# Shaping a nanobody against a Brachyspira sensor histidine kinase

The site on this Brachyspira sensor histidine kinase posed a problem of mixed chemistry. Its strands presented aliphatic and aromatic side chains close to polar backbone groups and charged residues. A binder had to cover the nonpolar surface while paying as little as possible for stripping water from the polar groups.

The target sequence, possibly a single domain of the protein: MLIILTKNSFFIIEKPVRIYKASINGTLIKNYNLIIEDDQRHKFFILSSDCLDTIDRGYITICDRIKWNIKSKSPDPFIDFTNYEEGKQ

The starting binder, a 120-residue nanobody: QVQLVETGGGLVQAGGSLRLSCAASGNIFSIYAMGWFRQAPGKQRELVAAITRRGIAYYADSVKGRFTISRDNTKGSVYLQMNSLKPEDTAVYYCAAQVLEDDGYYVTYWGRGTQVTVSS

A model of the two together, with the target as the first chain:
Amino acid sequence: MLIILTKNSFFIIEKPVRIYKASINGTLIKNYNLIIEDDQRHKFFILSSDCLDTIDRGYITICDRIKWNIKSKSPDPFIDFTNYEEGKQ
Amino acid sequence: QVQLVETGGGLVQAGGSLRLSCAASGNIFSIYAMGWFRQAPGKQRELVAAITRRGIAYYADSVKGRFTISRDNTKGSVYLQMNSLKPEDTAVYYCAAQVLEDDGYYVTYWGRGTQVTVSS
Repeated sequence: MLIILTKNSFFIIEKPVRIYKASINGTLIKNYNLIIEDDQRHKFFILSSDCLDTIDRGYITICDRIKWNIKSKSPDPFIDFTNYEEGKQ
Repeated sequence: QVQLVETGGGLVQAGGSLRLSCAASGNIFSIYAMGWFRQAPGKQRELVAAITRRGIAYYADSVKGRFTISRDNTKGSVYLQMNSLKPEDTAVYYCAAQVLEDDGYYVTYWGRGTQVTVSS
């Protein structure tokens, strides 16, 4: 389970199965999304930015938390992205 | 769309209890997760407790063992039982709901908040 807080949203993802970066609807090369897909194929658009570095940092943060939670006896599902700038959109 | 209204806030002495309620209106069957957040003056909003549609609960470390989140999926309601209250629990408490919208999009709706004040 992941609990993610952004500046304007919160997300509870019970069974994340896929985390990836993509252009939304394929319309903008410079606009990137950080997406989590759950076991029911629902999509969670966590961050959106024209800055790939912002998306890459978010992606790494989520992946590192998942790796930690698999190994830990006290997993922490909470990720705070409220300090992330969601791009210059 | 979903609107959220919190009730049950107020003034209470340290060691006391309060029960917060949050009522959702609109398409309550599109609500997947609900939670309680709080914000004290000059501080960032913080997660207090969250609960999935399956009833799996999460608590911030500062409230574990004192607070209990519960929900009624048929009413679209979420509750926060707050026991052993401390002055540091003083904040505006916000209800939030994670709602599935068009194209598989999850959107967060926020309530307007209810004040909880714990006097020493």

Nothing was measured here: every structure and every effect on binding came from computational prediction. Residues are numbered sequentially along each chain, without an antibody numbering scheme.

At the start, the binder's framework met target Ile3, Leu5, Phe10 and Phe78. CDR2 lay against target Ile3, Glu14 and Pro77, while CDR3 ran along the strand from target Ser9 to Ile12 and reached His42, Phe44 and Phe45. Each variant was compared with the parent sequence, meaning the best design up to that point.

## 1. Y58N

With Y58N in place, the binder was predicted to bind less well. In CDR2, Tyr58 had rested against target Ile3 and Pro77. The asparagine variant yielded no reliable pose, so its contacts could not be read. A short polar amide was presumably a poor substitute for a ring on this nonpolar patch. The edit was dropped.

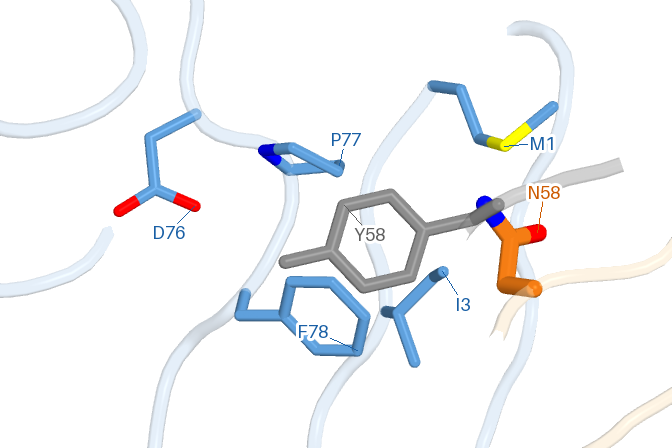
Y58N near target Ile3, Pro77 and Phe78, with the old side chain in gray, the new one in orange and target residues in blue. These views use one predicted model apiece and draw its polar contacts as dashes; the text follows the consensus of the predictions, so the two can differ.

## 2. Y106F

Y106F gave a better binder in the prediction. Tyr106, in CDR3, had lain against target His42 and Phe44 and hydrogen-bonded to His42. Phenylalanine gave up that bond but stayed against both residues, and binder Ile56 gained a contact with target Met1. The hydroxyl may have cost more to desolvate than its bond repaid. This variant became the parent sequence.

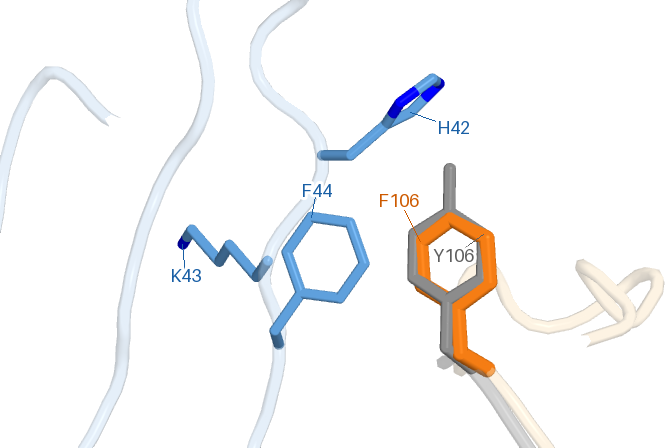
Y106F beside target His42, Lys43 and Phe44.

## 3. R54E

Once R54E was introduced, the modelled interaction weakened. In the parent sequence, Arg54 of CDR2 formed a salt bridge with target Glu14, although it also lay near the like-charged Lys15. Glutamate replaced that bridge with a close approach of two negative charges, a likely reason for the decline. Binder Ile56 and Gln98 also lost contact with target Met1 and Phe11, respectively. Arginine was retained.

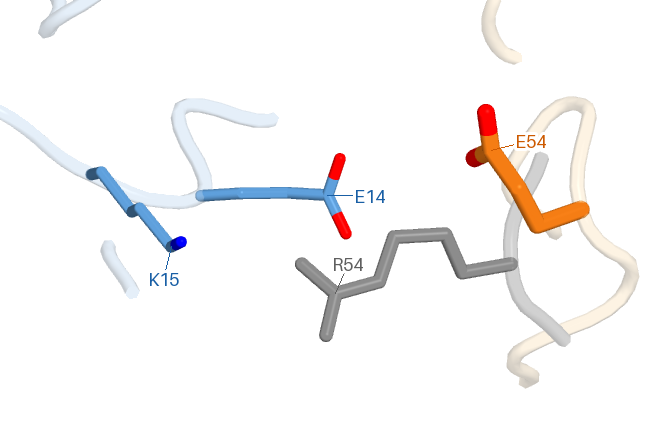
R54E with target Glu14 and Lys15.

## 4. R54M

R54M probably left the binder holding the target less tightly, according to the prediction. Methionine made no lasting contact, and the same Met1 and Phe11 contacts on the target disappeared. Since a neutral side chain also did worse, repulsion alone could not account for both results at this position. The common factor appeared to be loss of the bridge to target Glu14. The edit was discarded.

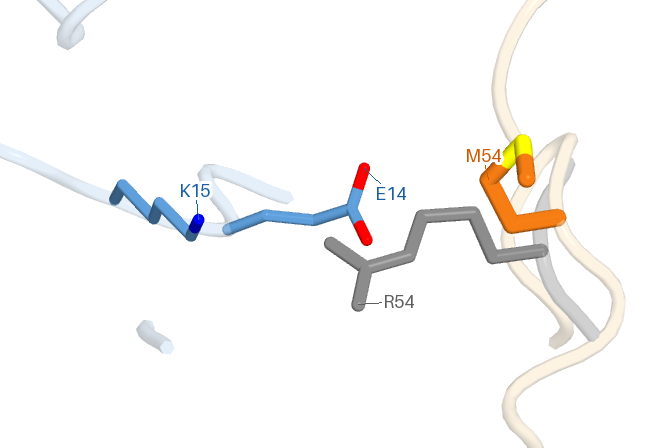
R54M with target Glu14 and Lys15.

## 5. Y32F+F106I+T108V

Taken together, Y32F+F106I+T108V appeared to disfavor predicted binding. Phe32 in CDR1 kept the tyrosine's contact with target His42. In CDR3, Ile106 held on to target Phe44 but left His42, and both it and binder Gly104 made backbone hydrogen bonds with target Lys43.

Val108 still touched target Phe10 but, lacking threonine's hydroxyl, lost the hydrogen bond to its backbone, along with the contact with target Ser9. Binder Trp110 also lost its bond to the backbone of target Asn8. These losses may have outweighed the gains, though no single edit could be blamed. None was kept.

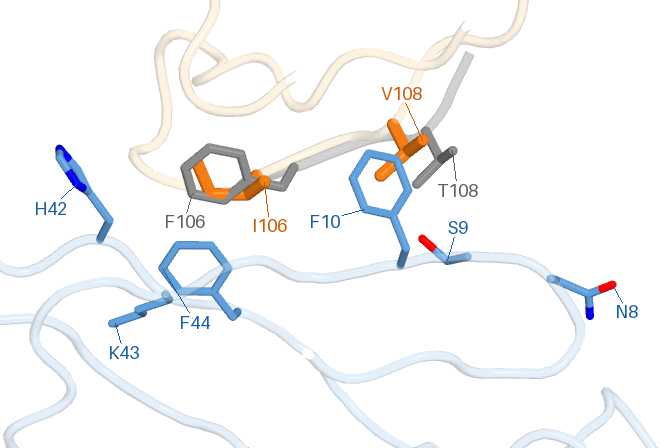
F106I and T108V among target Asn8, Ser9, Phe10, His42, Lys43 and Phe44.

## 6. A96N

With A96N in place, the binder was expected to bind far worse. Ala96, at the base of CDR3, had sat against target Phe10. Asparagine still touched that ring, but binder Gln98 no longer did. A larger, polar side chain plausibly crowded a snug nonpolar spot and buried an amide without a partner. Alanine stayed.

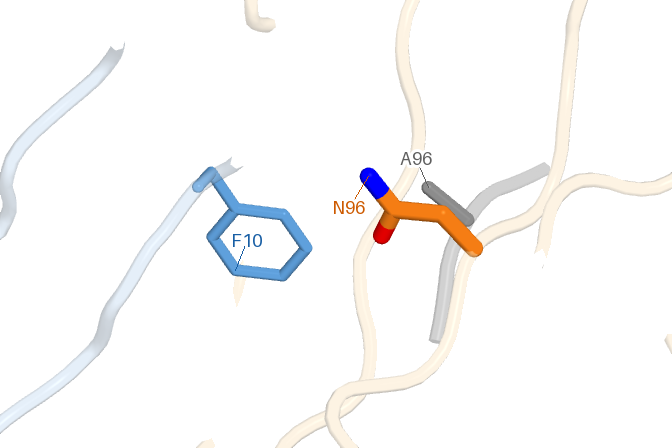
A96N next to target Phe10.

## 7. Y32I

Y32I brought essentially no change in predicted binding. Isoleucine lost the contact that Tyr32 made with target His42, and binder Ile56 left target Met1. Meanwhile, binder Leu47 reached target Ile3, and hydrogen bonds appeared from binder Tyr58 to target Asp76 and from the backbone of binder Phe106 to target Gln89. The CDR1 ring was apparently either dispensable or compensated for. The parent sequence was unchanged.

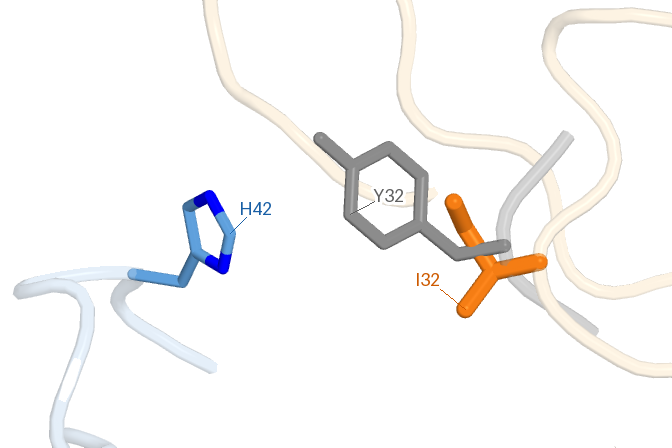
Y32I near target His42.

## 8. Y58G

Once Y58G was introduced, the computed interaction weakened sharply. In the parent sequence, Tyr58 covered target Ile3, Pro77 and Phe78; with glycine, the complex could not be placed with confidence. Removing the side chain presumably uncovered that patch and may also have loosened the binder's strand. As with asparagine, the result suggested a need for nonpolar bulk. The edit was rejected.

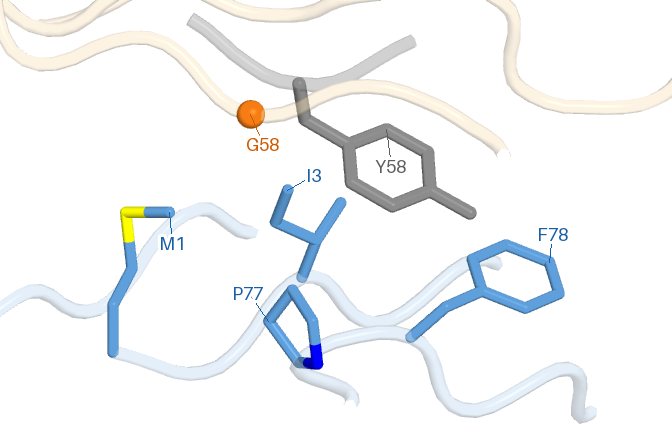
Y58G near target Met1, Ile3, Pro77 and Phe78.

## 9. I51L

I51L probably left the binder attached about as tightly as before, by prediction. Ile51 in CDR2 only grazed target Ile12, and leucine made no consistent contact, while binder Arg54 settled against target Glu14. Exchanging isomers at so marginal a position seemed to matter little, and the edit was not adopted.

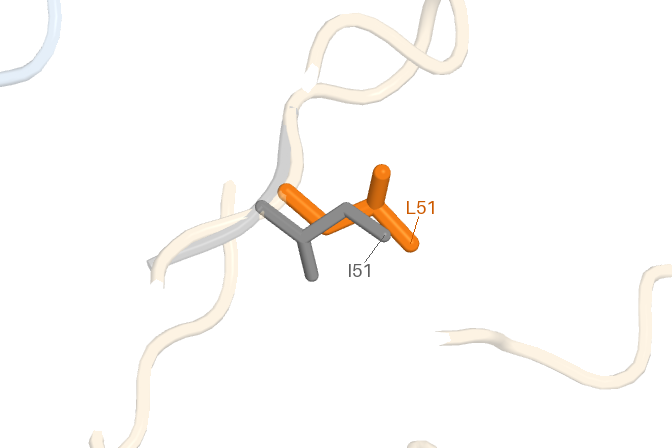
I51L, with no target residue close enough to be drawn.

## 10. Y58M+Q98K+G104P

As a set, Y58M+Q98K+G104P appeared to disfavor binding strongly in the model. Met58 kept target Ile3 and Phe78 but lost Pro77. Gln98 in CDR3 had touched target Phe10 and Phe11 and hydrogen-bonded to the backbone of Ile12. Lysine kept only Phe10 of these, bonding to its backbone and to target Ser9, while binder Thr108 lost its own links to those two sites.

Gly104 had only brushed target Lys43, whereas proline lay against His42 and Lys43 and made a backbone bond with the latter. A charge beside aromatic rings and the displacement of threonine could have been costly, but the three effects were confounded. The whole set was dropped.

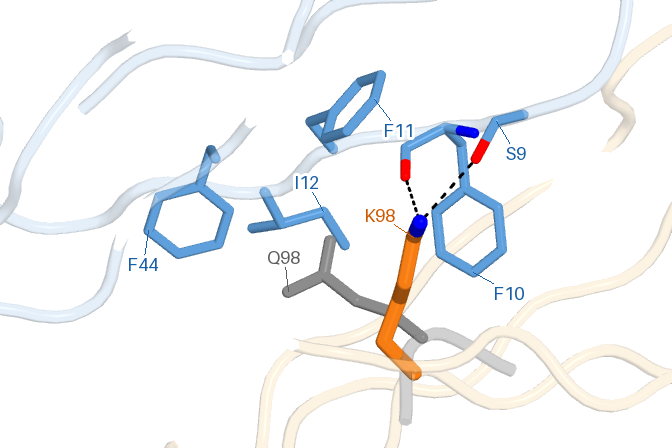
Q98K with target Ser9, Phe10, Phe11, Ile12 and Phe44.

## 11. I51Q

With I51Q in place, predicted binding was about the same. Glutamine, like leucine, gave up the faint contact with target Ile12 and established no other. Tolerance of both a polar and a nonpolar replacement suggested that position 51 contributed little to recognition. Isoleucine remained.

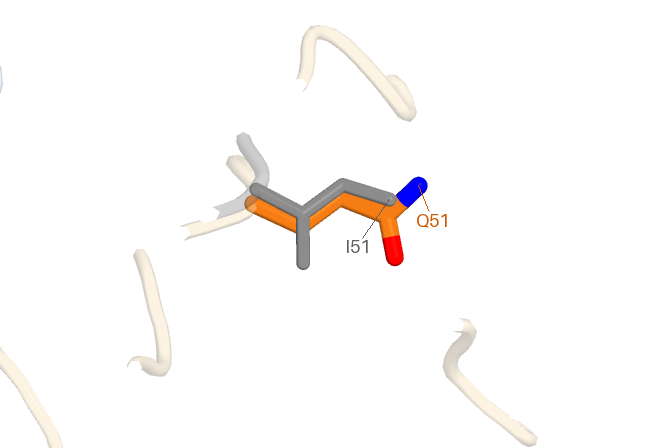
I51Q, with no target residue within drawing range.

## 12. Y58M

Y58M alone gave a worse binder in the prediction. Methionine kept target Ile3 and reached Met1 and Ile12, but abandoned Pro77 and Phe78. Binder Gln98 also lost target Phe11. Nonpolar character was apparently not enough, as a flexible chain lacked the broad, flat face of a ring. The decline was smaller than in variant 10, hinting that the other edits there had added a penalty. Tyrosine was retained.

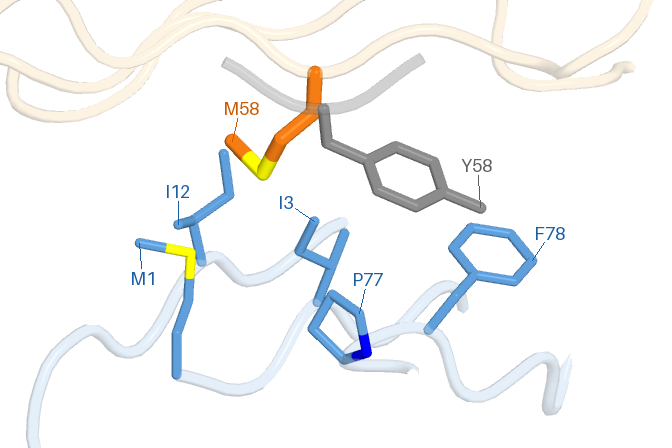
Y58M among target Met1, Ile3, Ile12, Pro77 and Phe78.

## 13. I56P

Once I56P was introduced, the modelled interaction persisted nearly unaltered. Ile56 in CDR2 had touched target Met1, whereas proline just skimmed target Glu14. Binder Leu47 and Thr52 picked up target Ile3 and Ile12, respectively. Position 56 seemed to tolerate both the lost contact and a constrained backbone, but the edit was not carried forward.

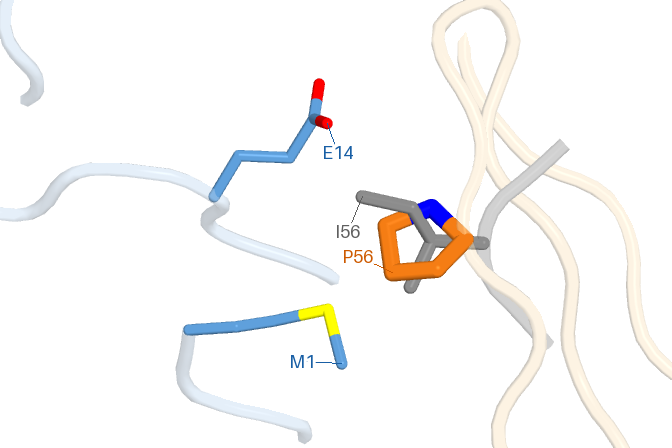
I56P near target Met1 and Glu14.

## 14. Q98Y

Q98Y probably left the binder gripping far less tightly, as modelled. Glutamine had fitted against target Phe10 and Phe11 while bonding to the backbone of Ile12. The tyrosine variant produced no trustworthy arrangement, so the cause remained uncertain. A wide, rigid ring may simply not have fitted where a slender chain had. The edit was discarded.

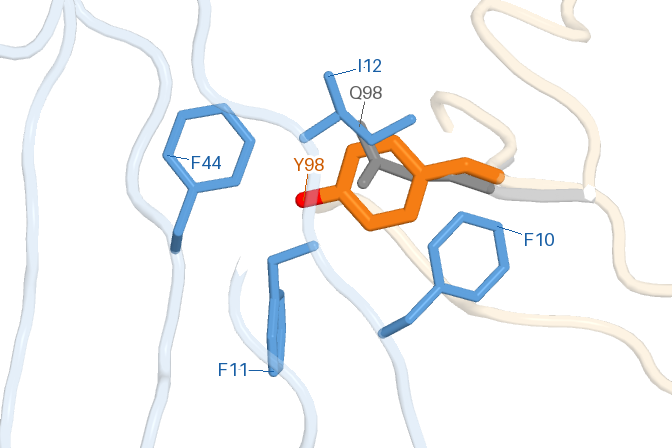
Q98Y beside target Phe10, Phe11, Ile12 and Phe44.

## 15. L100T

Taken on its own, L100T appeared to disfavor predicted binding. Leu100 in CDR3 made only glancing contact with target His42, and threonine made none that lasted. So small a loss did not readily explain the result; an effect on loop shape was possible. Leucine stayed.

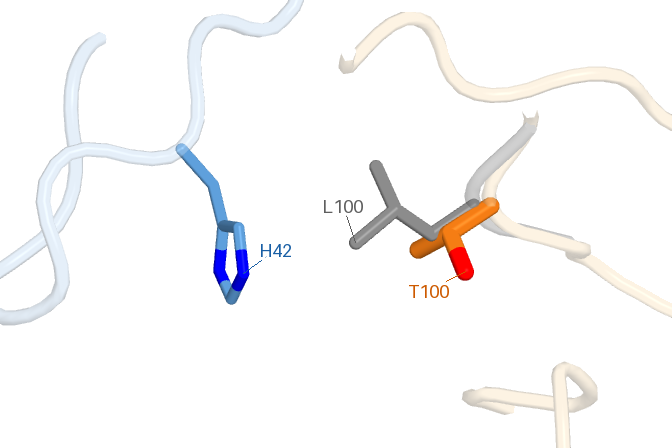
L100T near target His42.

## 16. I56M

With I56M in place, the binder was expected to bind much as before. Methionine preserved isoleucine's contact with target Met1. Together with the proline result, this suggested a permissive position at the edge of the interface. The parent sequence stood.

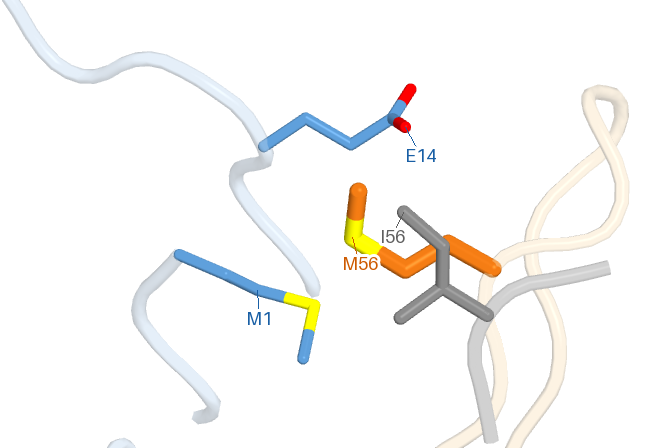
I56M near target Met1 and Glu14.

## 17. A50L+Y58F+Y105D

A50L+Y58F+Y105D gave a better binder by prediction. In CDR2, Ala50 had scarcely reached target Ile12, whereas leucine lay against both Phe10 and Ile12. Phe58 kept a ring on target Ile3 and Phe78, exchanging Pro77 for Met1. In CDR3, Asp105 touched target Phe45 as tyrosine had.

Binder Ala33, Leu47 and Thr52 gained target Phe10, Leu5 and Ile12, respectively, while binder Thr52, Ile56 and Gln98 lost target Glu14, Met1 and Phe11. Fuller coverage of the nonpolar strands was a plausible explanation, although no edit was tested separately. All three entered the parent sequence.

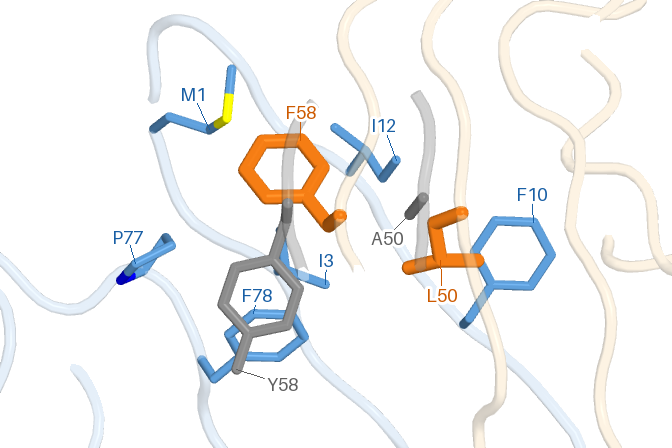
A50L and Y58F with target Met1, Ile3, Phe10, Ile12, Pro77 and Phe78.

## 18. Q98M

Once Q98M was introduced, the predicted interaction strengthened. In the updated parent sequence, Gln98 touched target Phe10 and bonded to the backbone of Ile12. Methionine surrendered that bond but nestled among target Phe10, Phe11, Ile12 and Phe44. Uncharged, unlike lysine, and slim and flexible, unlike tyrosine, it seemed well suited to this hydrophobic cluster. The edit was kept.

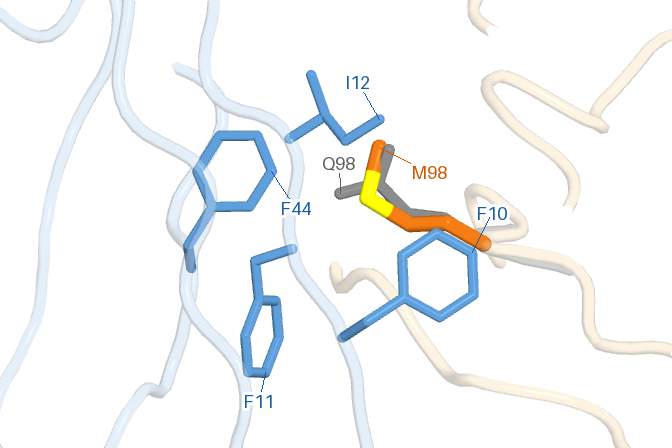
Q98M among target Phe10, Phe11, Ile12 and Phe44.

## The final design and what the target wanted

The best design carried A50L+Y58F+Q98M+Y105D+Y106F. It was predicted to bind far better than the starting nanobody, with a confidently modelled interface.

Its sequence: QVQLVETGGGLVQAGGSLRLSCAASGNIFSIYAMGWFRQAPGKQRELVALITRRGIAFYADSVKGRFTISRDNTKGSVYLQMNSLKPEDTAVYYCAAMVLEDDGDFVTYWGRGTQVTVSS

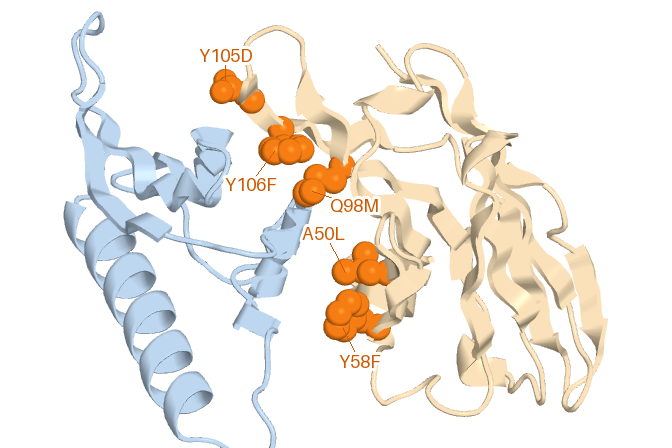
The final complex, with the target in pale blue, the binder in pale orange and side chains that differ from the start as orange spheres.

The predictions favored close nonpolar coverage of target Phe10 and Ile12. Binder Ala33, Leu50 and Met98 touched both, Phe37 and Ala96 added to the cover on Phe10, and Leu47 met target Leu5 and Phe78. Shape mattered here: position 96 did better with a small nonpolar side chain, and position 98 with a flexible hydrophobic one.

On either side, the predictions favored an aromatic ring: at binder position 58 against target Ile3 and Phe78, and at position 106, without a hydroxyl, against target His42 and Phe44. Binder Thr108 and Trp110 retained hydrogen bonds to the target backbone at Phe10 and Asn8, though their value was never isolated. Leu100 was preferred to threonine, and Arg54 to both replacements, although its salt bridge with target Glu14 was not among the final contacts. Binder positions 32, 51 and 56 tolerated the single edits tried.

The changes to avoid, as far as the predictions went, were losing the ring at binder position 58, placing an amide at 96 or a bulky ring at 98, and removing or reversing the positive charge at 54.